Our target was the molecular chaperone Tir from Fulvivirga. The site lay mostly across its beta strands, where a hydrophobic patch was bordered by acidic side chains and a glycine loop with exposed backbone.

The target sequence: MDLNAFMQTYAEEIGGEYSEYDSKTSIIIVPLADDRFQTVLGKLKYSPRFDQLSIEFISKVCLYEPKMNLKALLEENANLNHSRFVISDEYIHVEAASFVDSATEEILKEIIQEVANVADEYEYKLTGEDIH

The starting binder, a nanobody of 119 residues: EVQLVESGGGLVKPGGSLRLSCAASGFTDDIGWMAWFRQAPGKEREFVSKITSAGGIYYADSVKGRFTISRDNAKNSLYLQMNSLRAEDTAVYYCARLYLEGFDAKIIWGQGTLVTVSS

This is the structural model for those sequences.
């Protein structure tokens, strides 16, 4: 599977946008309700633990602040199908991964939609603003 | 420095036509969608139409069949042909363009051009 070609084709299918960062990393801009959008980064990564190529999807939520209810985010992780909240580089992200050899386009589309919609929803819930 | 400048607004009677233009400058190769939005007095800004970098064209239901978006990539310009205008189309029309700043998508807005549809 060519991740960048898939990302580009899917962006066109959903009326979004595609941007290539390099041969292993690209961005899809996912249209959401009420003319909102959310950026999802897709990244090819070798998984040494499983000796396989993996696809990682990442969307930024917001800057982490100590007042945030991390327990609630951990509890919400149990309700997600493909993704999870993580803290990385002082930001809260929604992340998911799938192995290249077992991934279908249908599953990757589900993952991208979940990552985009959850990141957008929780940016509002955690900051109290509907940002862009 | 990127800039969007709209033109072509004015006063027109119901049933009339106008053609809006948007000149983009300062952009290079990183093109996201370009779009028209409008804002009537006392209302929130609403989507009218967009054309994606791949050439996909989208319209709000309220304008389908009456408005036509197009672009000229050589001139870096966006157009909106508005036919069969109605009083409810009265608004300031904004040209907008999506661009990426690192991994963050941002929108650049023009200053707007006023369209008034009145008997």
């Amino acid at each position: 599977m060519d991740l960048n070609a898939f990302m580009q084709t899917y962006a066109e299918e959903i009326g979004g946008e595609y941007s290539e960062y390099d041969s292993k990393t690209s961005i899809i801009i996912v249209p959401l309700a009420d003319d909102r959008f959310q950026t999802v980064l897709g990244k090819l990564k070798y998984s040494p633990r499983f000796d396989q190529l993996s696809i990682e999807f990442i969307s930024k939520v917001c800057l982490y602040e100590p007042k945030m209810n991390l327990k609630a985010l951990l509890e919400e992780n149990a309700n997600l199908n493909h993704s999870r909240f993580v803290i990385s580089d002082e930001y809260i992200h929604v992340e998911a991964a799938s192995f290249v050899d077992s991934a279908t386009e249908e599953i990757l589309k589900e993952i991208i939609q979940e990552v985009a919609n959850v990141a957008d929803e929780y940016e509002y819930k955690l900051t109290g603003e509907d940002i862009h | 420095e990127v800039q969007l400048v709209e033109s072509g607004g004015g006063l027109v009677k119901p049933g009339g036509s106008l053609r809006l233009s948007c000149a983009a400058s300062g952009f290079t190769d990183d093109i996201g969608w370009m779009a028209w939005f409008r804002q009537a007095p006392g209302k929130e800004r609403e989507f009218v139409s967009k054309i994606t970098s791949a050439g996909g064209i989208y319209y709000a239901d309220s304008v389908k069949g009456r408005f036509t978006i197009s672009r000229d990539n050589a001139k870096n310009s966006l157009y909106l042909q508005m036919n069969s205008l109605r009083a409810e189309d009265t608004a300031v029309y904004y040209c907008a363009r999506l661009y990426l700043e690192g991994f963050d998508a941002k929108i650049i807005w023009g200053q707007g051009t006023l369209v008034t549809v009145s008997s």

Every structure and every change in binding that follows was computed from a model of the interface, and none was measured. Residues are numbered sequentially along each chain, without an antibody numbering scheme.

At the outset, the binder's CDR3 covered the target's Y21, I27, I29, F37 and L41, while CDR1 and CDR2 met its E12, G15 and E17. Each round mutated the best design so far, which I'll call the parent sequence.

In round one, the predicted affinity conferred by I57T roughly equalled that of the parent sequence. Neither isoleucine nor threonine at this CDR2 position kept steady contact with the target. Nearby, the binder's T52 settled against target G15, to no evident benefit, and the mutation was not kept.

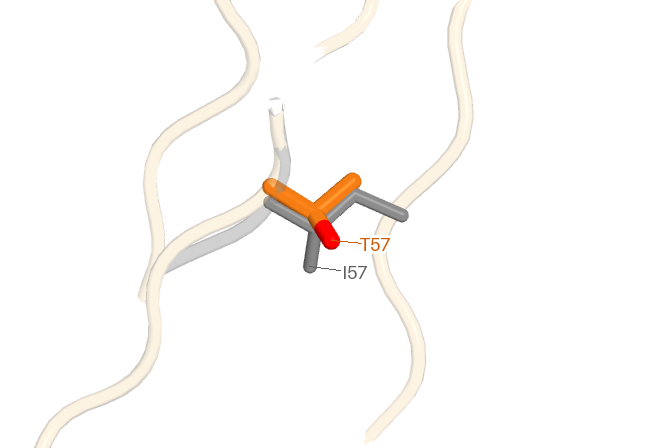
I57T, with no target residue near enough to draw; close-ups show old side chains in gray, new ones in orange and any target residues in blue. Throughout, dashed lines are the polar contacts of just the one model drawn; only those that persist from model to model count as bonds in the text.

Round two brought a binder carrying G32I+T52Y+S53K+A54N, which was predicted to bind far worse than the parent sequence. These small CDR1 and CDR2 residues had sat close to target E12 and G15 through E17, with binder S53 hydrogen bonding to E17. The variant could not be placed reliably. Larger side chains may have crowded this close approach, though no single mutation could be blamed.

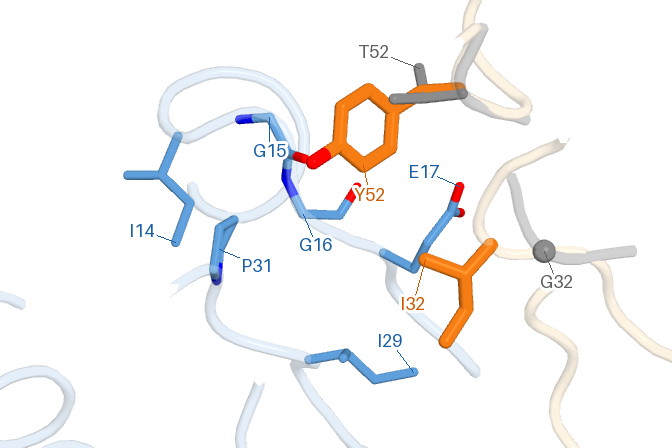
T52Y and G32I, laid onto the earlier design's pose, beside target I14 through E17, I29 and P31.

In round three, predicted binding under G102S was severely impaired. This CDR3 glycine had only grazed target I27, and the variant had no dependable pose, so contacts did not explain the loss. Glycine allows backbone angles that other residues resist, and the loop may have needed that freedom.

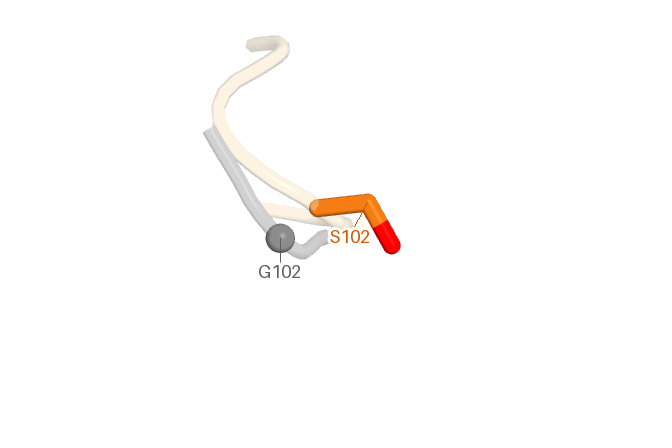
G102S, with no target residue close enough to appear.

In round four, the L98V+F103M+D104E+A105L variant engaged the target far less strongly in the model than the parent sequence did. In CDR3, L98 and A105 had rested on target I29 and F37, F103 had covered Y21, I27 and L41, and D104 had brushed K60. No convincing arrangement emerged afterward. Reshaping so much of the hydrophobic surface at once probably spoiled its fit, and the starting design remained the parent sequence.

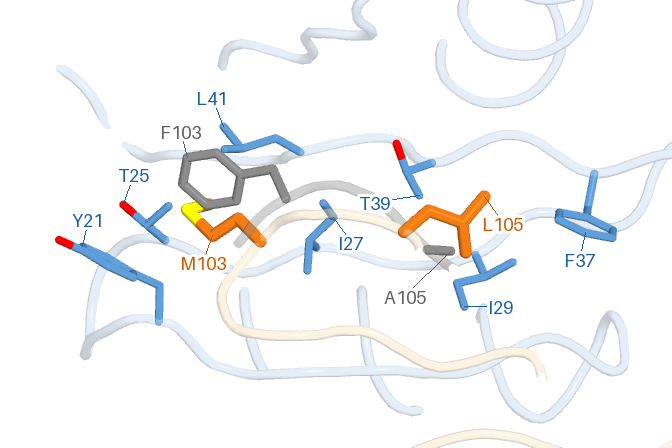
A105L and F103M among target Y21, I27, I29, F37 and L41.

In round five, the computed affinity conferred by W33Q far exceeded that of the parent sequence. The CDR1 tryptophan had leaned on target E17 and made a backbone hydrogen bond to it. Glutamine still lay against E17, and hydrogen bonded both to it and to the backbone of target G15. Binder T52 and L100 also gained contact with target G15 and I27, respectively. An amide can donate and accept hydrogen bonds, which plausibly suited this polar edge in this sequence context. W33Q was carried forward.

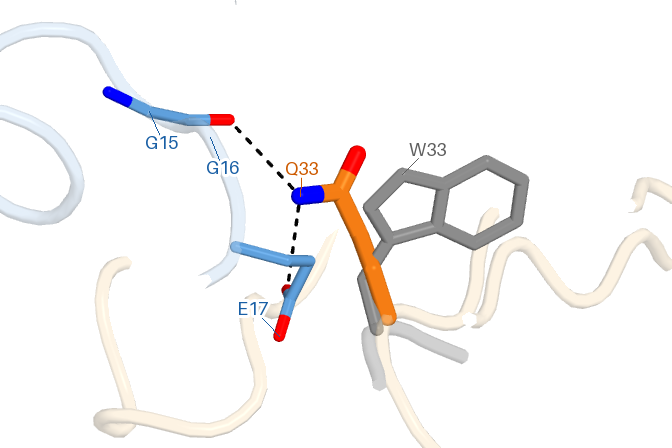
W33Q beside target G15, G16 and E17.

Round six gave us a binder carrying I107R, which outperformed the parent sequence in predicted binding. Isoleucine at this CDR3 position had rested on target F37. Arginine preserved that contact and added a hydrogen bond to the backbone of target D35. Its hydrocarbon stem could apparently do the isoleucine's job while its polar tip reached farther. I107R joined W33Q in the parent sequence.

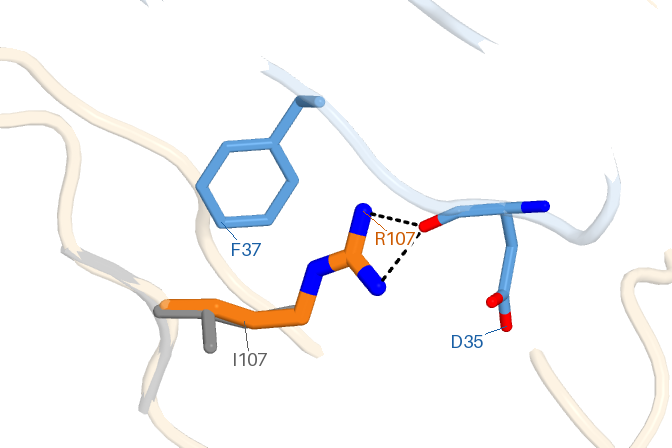
I107R with target D35 and F37.

In round seven, modelled binding under I31M was essentially preserved. Neither side chain at this CDR1 position made lasting contact with the target, which probably explained the indifference. The parent sequence kept I31.

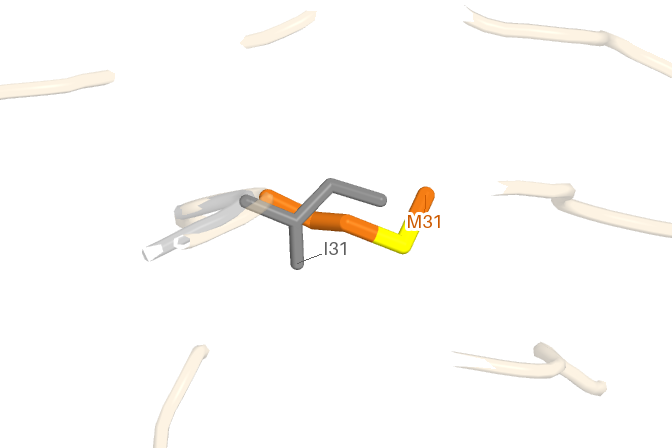
I31M, with no target residue within drawing distance.

In round eight, the Q33F+M34T+D104S+R107L variant was predicted to engage the target far less strongly than the parent sequence. F33 touched target E17 and F37 but lacked glutamine's hydrogen bonds, and L107 stayed on F37 without bonding to D35. S104 gave up a salt bridge that D104 had by then formed with target K60, while binder position 34 had no steady contact either way. Binder T52 and L100 also lost packing, although L98 gained some. The combined loss of polar interactions was a likely cause, and the set was discarded.

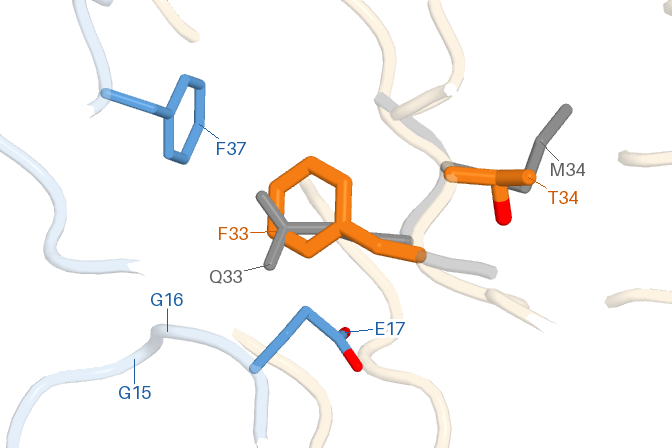
Q33F and M34T, with target G15, G16, E17 and F37.

In round nine, the expected affinity conferred by G32T+L98W+A105S+R107D trailed that of the parent sequence by a wide margin. Binder G32 had skimmed target E17, L98 and A105 had covered I29 and F37, and R107 had held D35 and F37. The variant's position was too uncertain to assign contacts. Tryptophan may have been too bulky, serine too polar, or aspartate repelled by target D35, but these possibilities could not be separated.

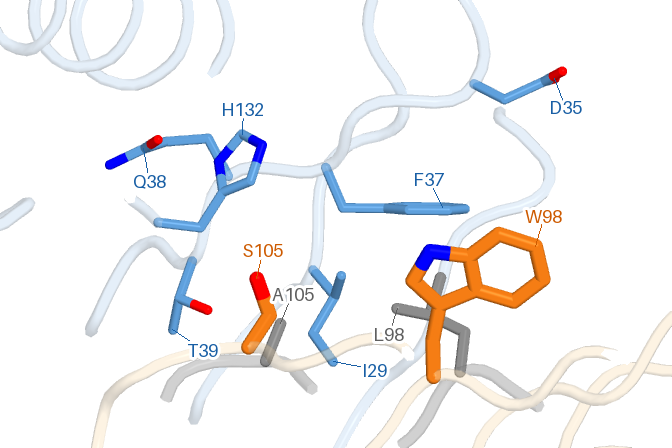
A105S and L98W near target I29, D35, F37 and T39.

Round ten produced a binder carrying L98V alone, which underperformed the parent sequence in computed binding. Leucine had spanned target I29 and F37, whereas the shorter valine reached only F37. Binder L100 also lost target S19, and a new hydrogen bond from binder Y58 to the backbone of target E12 did not compensate. With these neighbors, valine seemed to leave the patch underfilled, and L98 stayed.

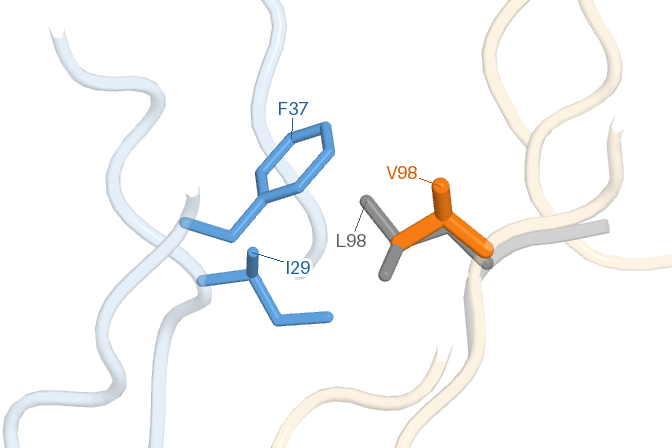
L98V facing target I29 and F37.

In round eleven, predicted binding under I31M+Q33W+I57T+L98V was improved. Recall that I31M and I57T had each been neutral, L98V had hurt, and Q33W undid a large gain. This time, W33 gave up glutamine's bond to target G15 but spread across G16, E17, I29, P31 and F37, with a backbone hydrogen bond to E17. In the starting design it had touched only E17.

M31 now reached target E17 and I29, and V98 touched both I29 and F37. T57 still had no steady contact, and L100 lost target S19. One reading is that the smaller valine made room for tryptophan to lie on the hydrophobic patch, though no variant isolated that pairing. All four mutations passed into the parent sequence.

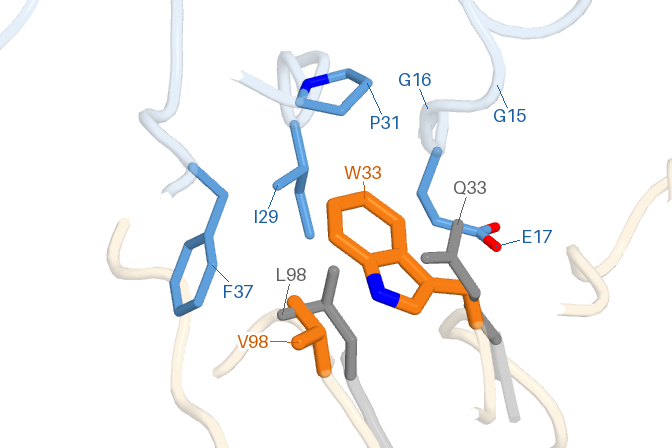
Q33W and L98V with target G15 through E17, I29, P31 and F37.

In round twelve, the M31I+G32N+S53T+R107T variant engaged the target much more weakly in the model than the parent sequence did. I31 traded target I29 for S19, N32 made no steady contact, and T53 kept serine's hydrogen bonds to E17. T107 lost the bond to target D35 and scarcely reached F37. The unmutated W33 also lost target G16, I29 and its backbone bond to E17. The damage thus appeared to involve both CDR1 and CDR3, and none of these mutations was kept.

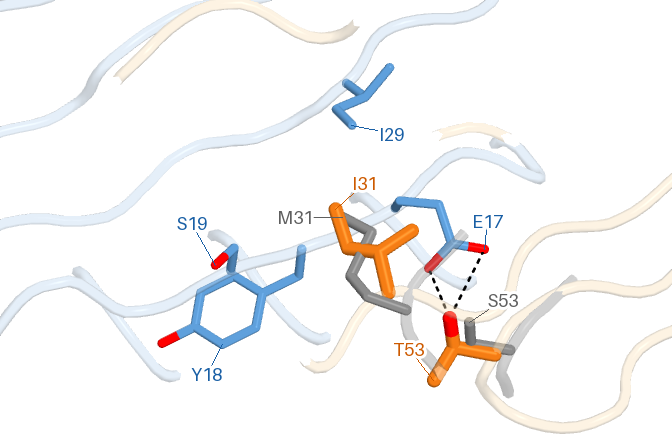
M31I and S53T beside target E17, Y18, S19 and I29.

In round thirteen, the predicted affinity conferred by R107Y fell below that of the parent sequence. Tyrosine still lay on target F37 but made no hydrogen bond to D35. The binder's framework residue F47 picked up contact with D35, while M31 and L100 lost target I29 and F103 lost Y21. As with isoleucine earlier, packing alone seemed a poor substitute for arginine's reach to the backbone, so R107 remained.

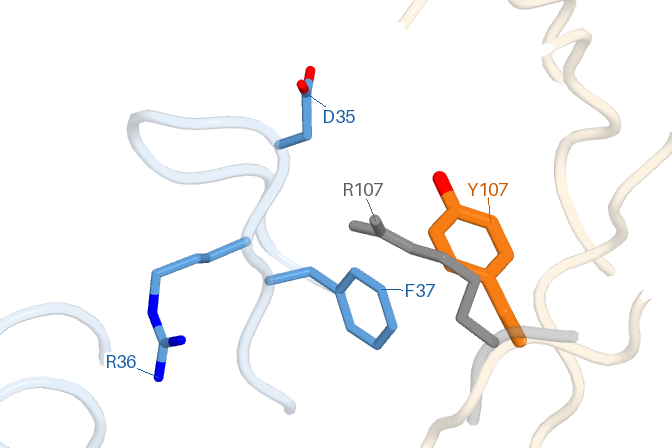
R107Y alongside target D35, R36 and F37.

Round fourteen brought a binder carrying F103W, which about matched the parent sequence in modelled binding. Both rings covered target Y21, I27 and L41, although the backbone hydrogen bond from F103 to target T39 disappeared. This part of the patch appeared to accept a larger aromatic without rewarding it, and phenylalanine was retained.

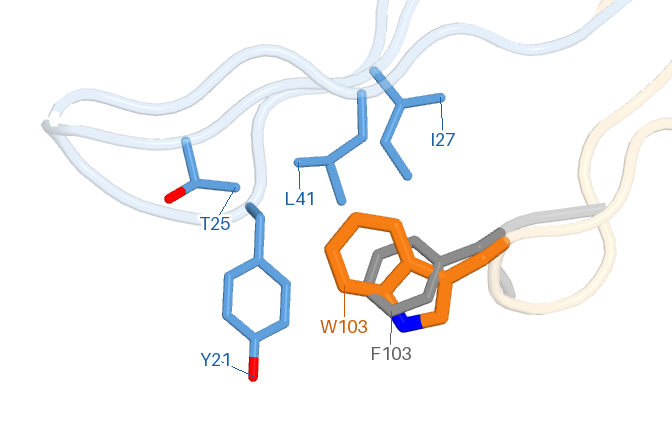
F103W among target Y21, T25, I27 and L41.

In round fifteen, computed binding under K50Q was greatly impaired. Both residues at this CDR2 position hydrogen bonded to the backbone of target G15, so the direct contact did not explain it. Elsewhere, binder M31 lost target E17 and I29, and W33 lost target F37. Lysine's length, or its positive charge near an acidic surface, may have helped keep CDR1 seated. K50 stayed.

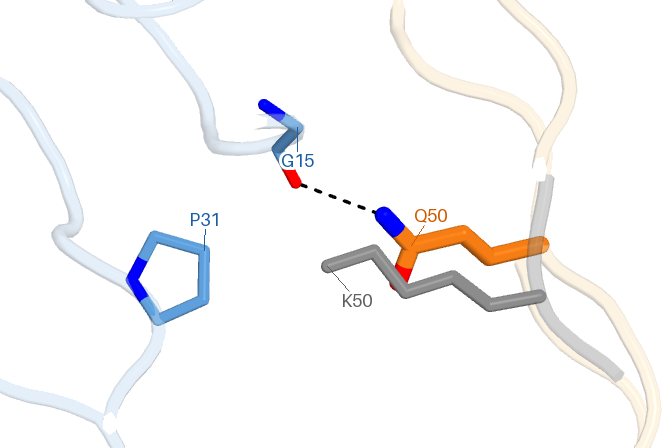
K50Q with target G15 and P31.

In round sixteen, the Y58L variant was predicted to engage the target about as strongly as the parent sequence. The CDR2 tyrosine had rested against target G15, and leucine made no stable contact, suggesting that this packing contributed little. The parent sequence was unchanged.

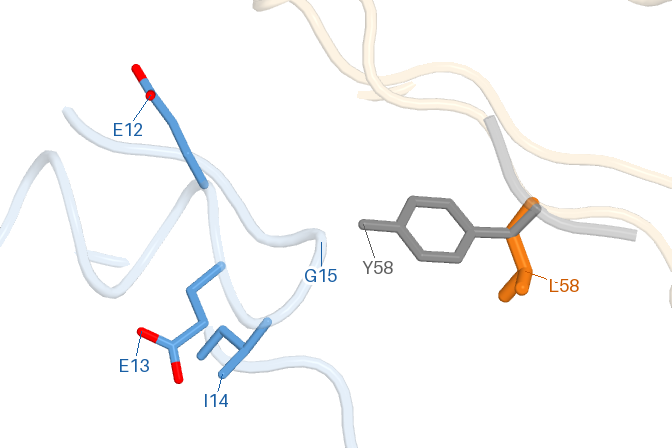
Y58L near target E12, E13, I14 and G15.

In round seventeen, the modelled affinity conferred by S53H lagged far behind that of the parent sequence. Histidine kept the backbone hydrogen bond to target E17 but lost the one from serine's side chain, and binder M31 came away from target E17 and I29. Threonine had preserved both bonds, albeit in a variant that fared poorly, so a small hydroxyl seemed to fit this carboxylate better than a ring did. S53 was retained.

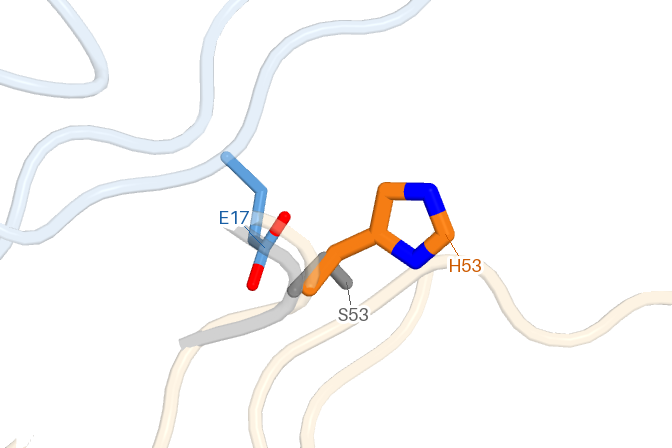
S53H facing target E17.

The best design overall was therefore the one from round eleven. It differed from the start by I31M+I57T+L98V+I107R, had a confidently modelled interface, and was predicted to bind far better.

Its sequence: EVQLVESGGGLVKPGGSLRLSCAASGFTDDMGWMAWFRQAPGKEREFVSKITSAGGTYYADSVKGRFTISRDNAKNSLYLQMNSLRAEDTAVYYCARVYLEGFDAKRIWGQGTLVTVSS

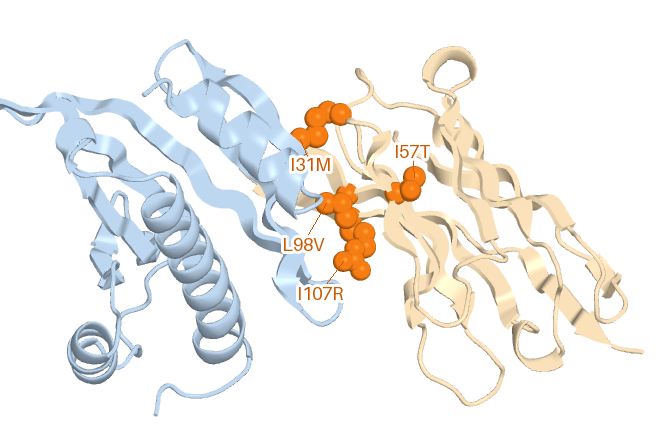
The whole final complex, with the target in pale blue, the binder in pale orange and side chains that differ from the start as orange spheres.

So what did this target want from a binder? The predictions favored closely fitted hydrophobic cover for target I29 and F37, supplied by binder M31, W33, V98, L100 and A105, with an aromatic at 103 over target Y21, I27 and L41. Positions 33 and 98 seemed best chosen together: glutamine did well with leucine, and tryptophan with valine when M31 and T57 were also present.

Around that patch, the predictions favored lysine at 50 for the target's G15 backbone, serine at 53 for E17, and arginine at 107 for the D35 backbone and F37. Binder D104 paired with target K60, though its value was never isolated, and positions 57 and 58 tolerated the changes tried. The predictions argued against replacing G102, adding bulk at 53, giving up K50 or R107, and shrinking position 98 with nothing else to cover the patch.